Q: The target is a phosphatase from Pseudomonadota.

Target sequence: MGRIFVFLVTCMMLVQESSALEYSDMKDLLNFHQITATIATSGQPSAHQFLGVVKEGYSAVINLATFTSPSAVIEEDKIVSELGMLYIHIPVDWEAPTVEDLKVFFRVMEALDGQKVLVHCAMNYRVSAFMYKYLTLIKGHEHDASTSPILRSWQPSMSDSWKSILALKTDDF

Starting binder: MVEMRLYPSDDDKTISSEDEEEARFALSLLSSLFSSSSSSSRLFVELMFFTQRYFSKRGLRPAFTVRDD

Structure prediction before any mutation:
């Protein structure tokens, strides 16, 4: 009786310790925001945080930051690919986002529909704007439901170039 | 424009001339599908996943950059 009880309690403790030691929580990603069951967004993950991303079942990582971003992770593409995820870099210039950047993003997002994808940039600002346009113009979702908390708080201070991105209509594509 | 980088899974592994030829072929197909403006988006990403799995079996890891020219 006592030996079997001690064995079962010890096994439960070992399982819990193993779980606590092995994973970064996706919620710990910088400025994390889940869009749908399959689309997560964030700012720049650290190198080791990509392990948690793959363990959560993500199959692709889309990076919208540029190579010159101060928070860029050295060899992020290699790290992501070695973990078995598809890595796609769509560099969006923070000072000069374009309709062509958005067209590329739309193509990639439509093709990945149904796959678990993480979309990130440096701080989730570029992503919040691009995701808003994707959700409203491509997926036909309601404007308020497509506006993340990051986008909502950013809009009062965003530059004219980003306001122009948000103002794009279907006919502009 | 589509760009692709190959990484060996083992740092001591070199990329063979055959691997480089196959990579150029895969990139040519990806570039052609990306340049097609209509119904190719799904095939484009499906080819990226296939390319990843194909080279993975050979101990190589592709990574992609996609931008408009």
């Amino acid at each position: 009786m006592g030996r079997i009880f001690v064995f079962l309690v010890t096994c439960m403790m070992l399982v819990q310790e193993s779980s606590a030691l092995e994973y970064s929580d996706m919620k710990d990603l910088l400025n994390f925001h889940q869009i749908t069951a399959t689309i997560a967004t964030s700012g720049q993950p650290s190198a080791h945080q990509f392990l948690g991303v793959v363990k959560e079942g993500y199959s692709a990582v889309i990076n919208l930051a540029t190579f010159t971003s101060p928070s860029a992770v050295i060899e992020e593409d290699k790290i992501v690919s070695e973990l078995g995820m598809l890595y796609i870099h769509i560099p969006v210039d923070w000072e000069a986002p374009t309709v062509e950047d958005l067209k590329v993003f739309f193509r990639v997002m439509e093709a990945l529909d149904g796959q678990k994808v993480l979309v990130h940039c440096a701080m989730n600002y570029r992503v919040s704007a691009f995701m808003y346009k994707y959700l409203t113009l491509i997926k036909g979702h309601e404007h308020d439901a497509s506006t993340s908390p990051i986008l909502r708080s950013w809009q009062p201070s965003m530059s004219d170039s980003w306001k122009s991105i948000l103002a794009l209509k279907t006919d502009d594509f | 424009m589509v760009e692709m980088r190959l990484y060996p899974s083992d740092d001591d592994k070199t990329i063979s001339s055959e691997d480089e030829e196959e990579a150029r072929f895969a990139l040519s197909l990806l570039s052609s599908l990306f340049s097609s403006s209509s119904s190719s988006s799904r095939l484009f990403v499906e080819l990226m996943f296939f390319t990843q799995r194909y080279f993975s079996k050979r101990g190589l890891r592709p990574a992609f950059t996609v931008r408009d020219d």

A: All structures and binding effects described here come from a predictive model, not from laboratory measurement.

Q: What does Ala63Val do to the binder?

A: It ranks lower than the starting design. Ala63, in the binder's second strand, rests against the target's Asp77 and Tyr87. With valine, the model cannot place the binder reliably, which suggests too little room for a branched side chain.

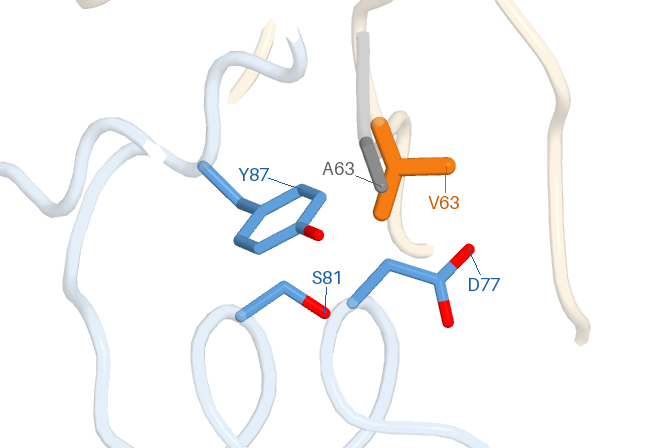
Ala63Val near the target's Asp77, Ser81 and Tyr87, with the old side chain gray, the new one orange and target residues blue. These views use one predicted model apiece and draw its polar contacts as dashes; the text counts only contacts that most of the models share.

Q: What about Asp11Pro?

A: The ranking is essentially unchanged, so the starting design remains the running best. Neither residue keeps a steady hold on the target from this binder loop, which seems to tolerate the stiffer proline.

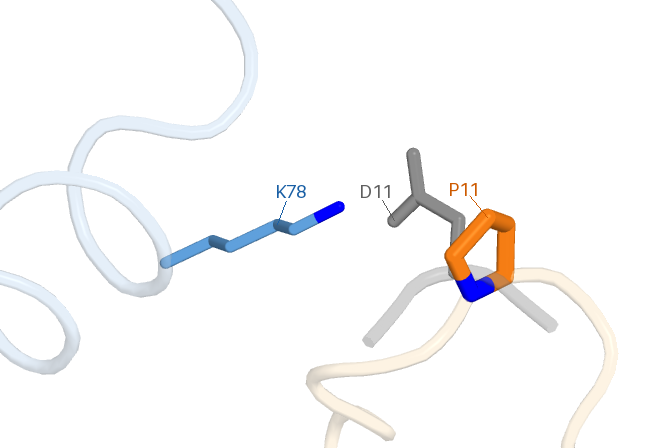
Asp11Pro, shown with the target's Lys78.

Q: How does Phe34Leu fare?

A: It is predicted to destabilize the complex. Phe34, in the binder's first helix, lies against the target's Val104 and Arg107, with a backbone hydrogen bond to the arginine. The leucine variant has no dependable docking. Leucine is still hydrophobic, so the ring's size and flat face may be what matters.

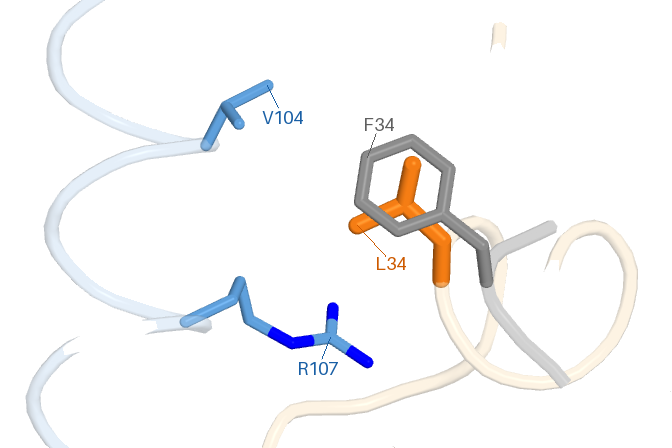
Phe34Leu beside the target's Val104 and Arg107.

Q: And Val66Arg?

A: Predicted affinity is lower. Val66, in the binder's second strand, pairs its backbone with the target's His89 and touches the target's Val104. Arginine leaves the binding arrangement uncertain, plausibly because a long, charged side chain fits poorly where a compact, nonpolar one sat.

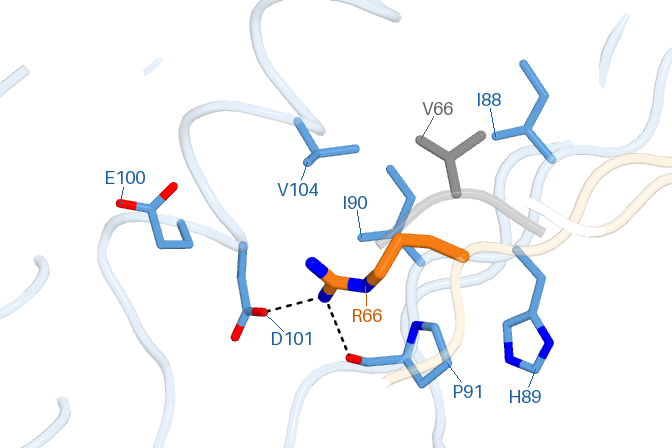
Val66Arg among target residues including Ile88, His89, Glu100, Asp101 and Val104.

Q: What happens with Pro62Ala?

A: It ranks about level with the running best and is not kept. Both residues, in the binder's second strand, make a backbone hydrogen bond to the target's Ser81, so the proline ring appears dispensable. Elsewhere, the binder's Gln52 loses its hydrogen bond to the target's Gly84, and the binder's Arg67 leaves the target's Pro91, at no evident cost.

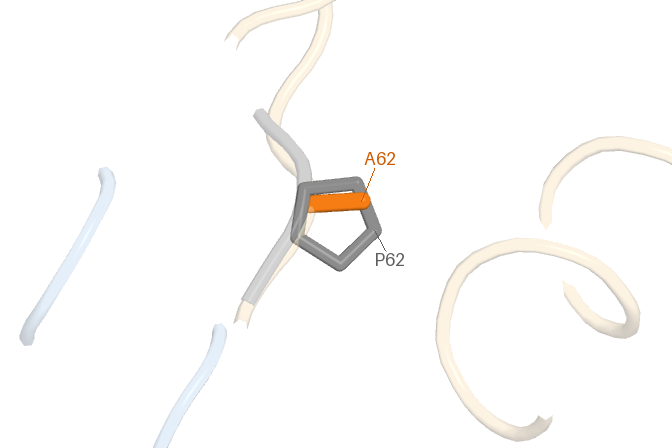
Pro62Ala, with the old binder laid onto the new pose and no target residue close enough to draw.

Q: How does Phe64His compare?

A: This variant ranks worse. The binder's Phe64 covers the target's Leu86, while its backbone pairs with the target's Tyr87 and His89, joining strand to strand. With histidine, no reliable placement emerges. A smaller, more polar ring is probably a poorer partner for leucine.

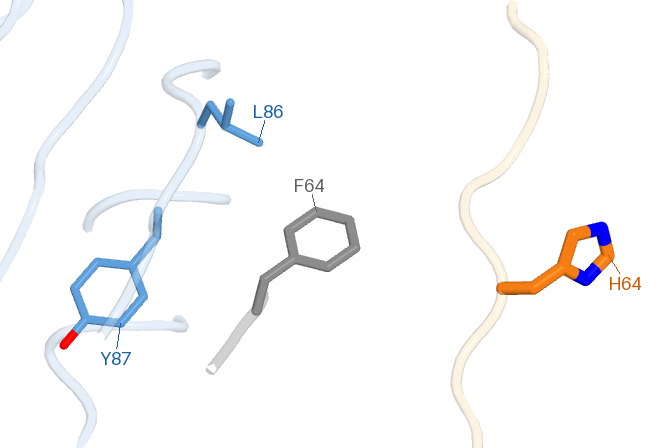
Phe64His laid onto the earlier design's pose, near the target's Leu86 and Tyr87.

Q: What does Ser41Asp do?

A: Predicted affinity is far higher, and this becomes the running best. Ser41, in the binder's second helix, touched the target's Arg107 and Ala111. Aspartate gives up the alanine contact but stays against Arg107 and forms a salt bridge with it. That pairing of opposite charges likely drives the gain. The binder's Val66 also picks up the target's Ile88, while the binder's Arg67 loses the target's Pro91.

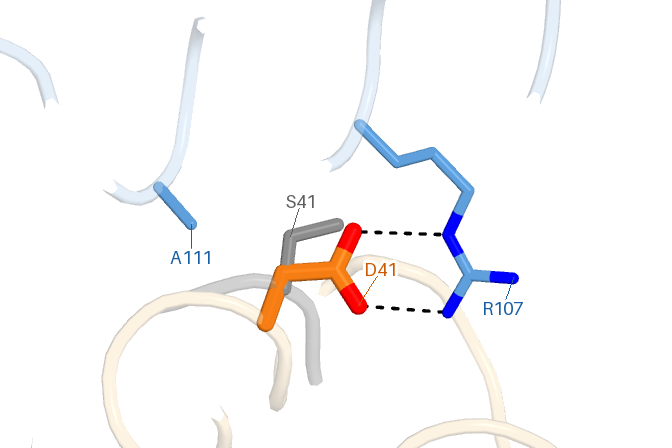
Ser41Asp beside the target's Arg107 and Ala111.

Q: With Asp41 in place, what about Tyr7Arg?

A: It ranks far lower than the running best. Tyr7, in the binder's first strand, hydrogen-bonds to the target's Asp77 and leans on both Asp77 and Lys78. The arginine variant cannot be docked with confidence. Although arginine could pair with aspartate, it lacks the aromatic ring and may be repelled by the lysine.

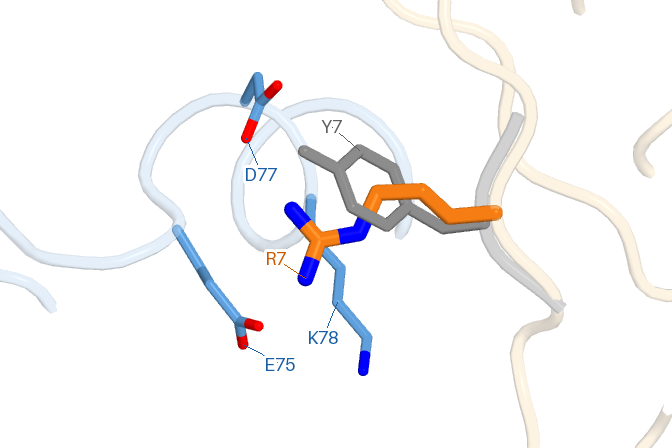
Tyr7Arg laid onto the earlier design's pose, near the target's Glu75, Asp77 and Lys78.

Q: How does the pair Arg5Asp/Asp68Gln do?

A: Together they are predicted to destabilize the complex severely. In the binder's first strand, Arg5's salt bridge with the target's Asp77 gives way to two nearby negative charges. At the binder's far end, Gln68 keeps touching the target's Glu100 and removes a like-charge encounter with the target's Asp101. The binder also shifts, bringing its Phe50 against the target's Leu8. Repulsion at position 5 is a plausible cause, but neither swap is tested alone.

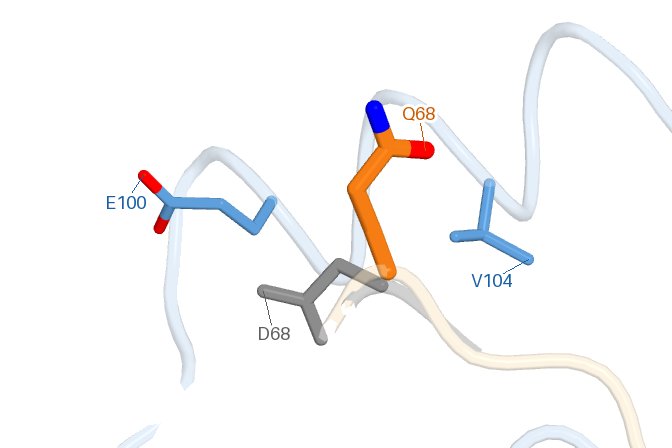
Asp68Gln near the target's Glu100 and Val104, with the old binder laid onto the new pose.

Q: And Phe34Tyr/Phe49Lys?

A: That combination ranks far worse. The binder's Phe34 sat against the target's Val104 and Arg107, and Phe49, in its second helix, nestled among the target's Ser59, Leu86, Leu112 and Gln115. The model finds no trustworthy fit for the variant. A charge between leucines could be costly, as could the hydroxyl added at position 34, and their effects cannot be separated.

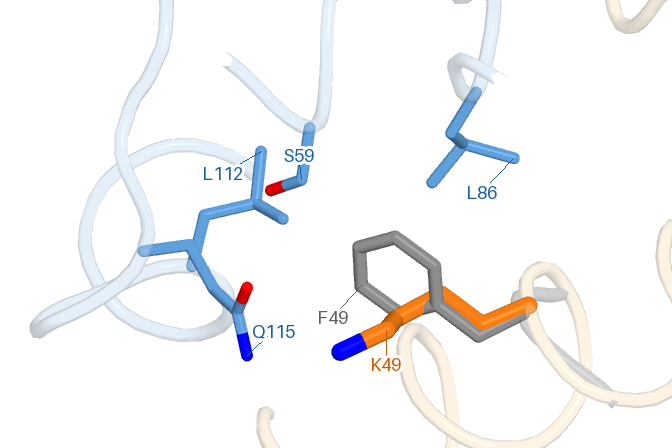
Phe49Lys laid onto the earlier design's pose, among the target's Ser59, Leu86, Leu112 and Gln115.

Q: What does Phe64His do now that the binder carries Asp41?

A: It ranks far lower than the running best. Phe64 had the same contact with the target's Leu86 and the same strand pairing, and histidine again leaves the placement unresolved. The added salt bridge apparently cannot compensate for a polar ring here.

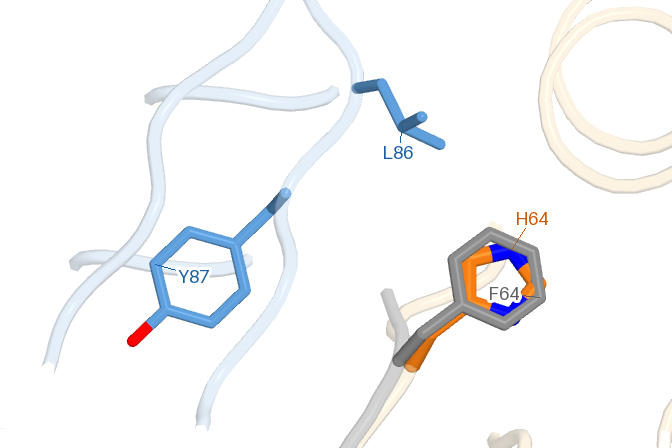
Phe64His near the target's Leu86 and Tyr87, laid onto the earlier design's pose.

Q: What comes of Gln52His?

A: The swap is predicted to stabilize the complex and joins Asp41 in the running best. Gln52, in the binder's second helix, only grazed the target's Ser81, Gly84 and Met85. Histidine settles against Ser81 and Gly84 and hydrogen-bonds to the serine's side chain and backbone. Its polar ring seems well suited to these partners. The design improves even though the binder's Arg5 loses its salt bridge with the target's Asp77.

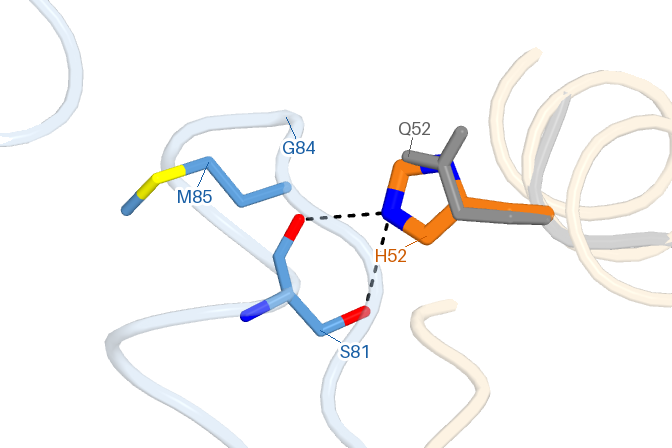
Gln52His near the target's Ser81, Gly84 and Met85, with the old binder laid onto the new pose.

Q: How about Asp19Leu?

A: Predicted affinity hardly moves, and the swap is not kept. Neither residue makes lasting contact with the target from this spot in the binder's first helix, so the added hydrophobic surface presumably has no partner.

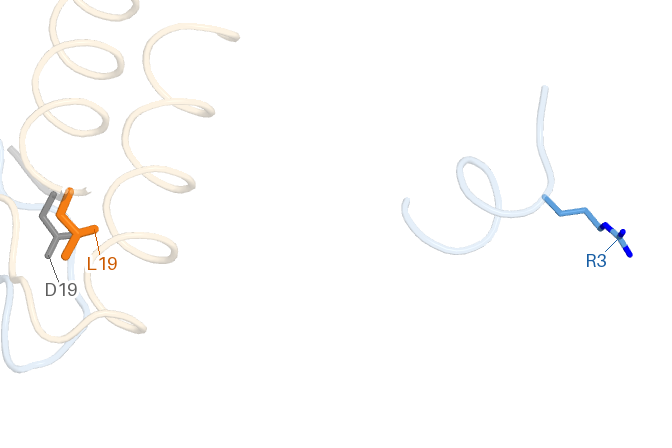
Asp19Leu, shown with the target's Arg3.

Q: What is the result of Arg42Lys/Asp68Pro?

A: The pair ranks higher, and both swaps enter the running best. Arg42, in the binder's second helix, merely brushed the target's Glu110, Ala111 and Asp113. Lysine rests on Ala111 and hydrogen-bonds to the backbones of Ala111 and Asp113. The binder's Pro68 keeps the contact with the target's Glu100, adds the target's Val104, and removes a negative charge from an acidic neighborhood. Either swap, or both, could account for the gain.

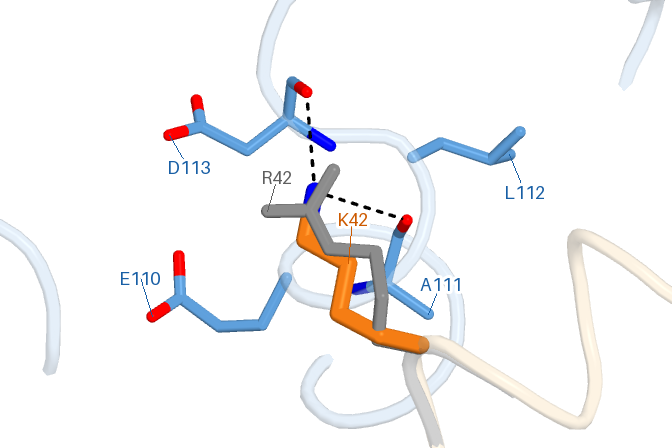
Arg42Lys beside the target's Glu110, Ala111, Leu112 and Asp113.

Q: And Ser9Gln?

A: It ranks about the same and is left out. Ser9, in a binder loop, only skimmed the target's Glu82, and glutamine finds no steady partner, so little seems to be at stake.

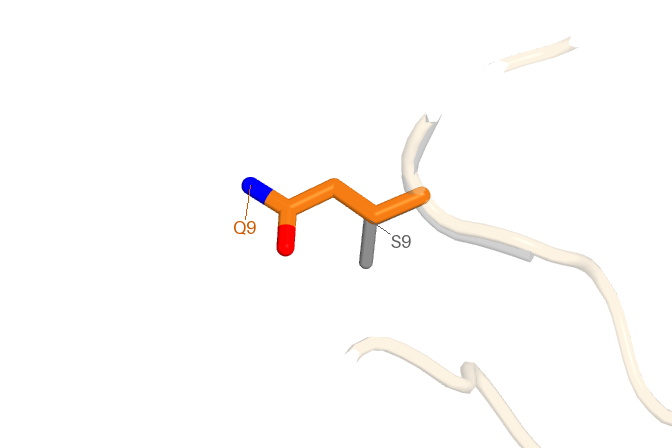
Ser9Gln, with the old binder laid onto the new pose and no target residue close enough to draw.

Q: Which design is best overall?

A: The one carrying Ser41Asp/Arg42Lys/Gln52His/Asp68Pro. It ranks far higher than the start, and its interface is predicted with confidence.

Final binder: MVEMRLYPSDDDKTISSEDEEEARFALSLLSSLFSSSSSSDKLFVELMFFTHRYFSKRGLRPAFTVRPD

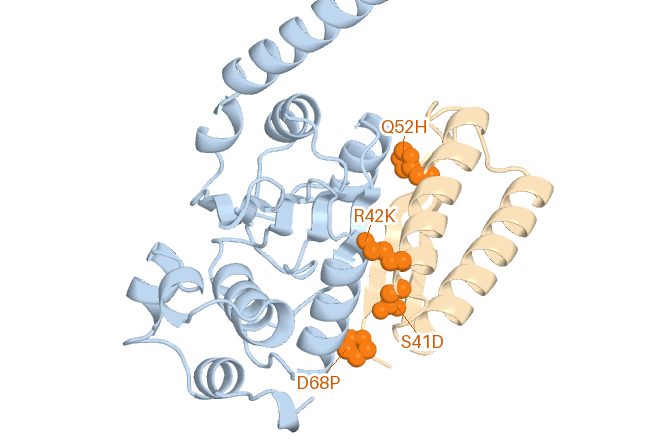
The whole final complex, with the target pale blue, the binder pale orange and side chains that differ from the start as orange spheres.

Q: What does this target want from a binder?

A: The predictions favor a binder strand paired with the target's Tyr87 and His89, carrying small Ala63, aromatic Phe64 and compact, nonpolar Val66. The binder's Val45, Met48 and Phe49 cover a hydrophobic surface around the target's Leu86, Ile88 and Leu112. The binder's Phe34 lies against the target's Arg107, and its Tyr7 against the target's Asp77 and Lys78.

Around that core, they favor polar groups with specific partners: aspartate at binder position 41 for the target's Arg107, and histidine at 52 for the target's Ser81. Lysine at 42 and proline at 68 are supported only as a pair.

They disfavor branching at binder position 63, a polar ring at 64, leucine at 34, and arginine at 7 or 66. Aspartate at 5 and lysine at 49 are also suspect, though each appears only alongside another swap. The swaps tried at 9, 11, 19 and 62 make little predicted difference.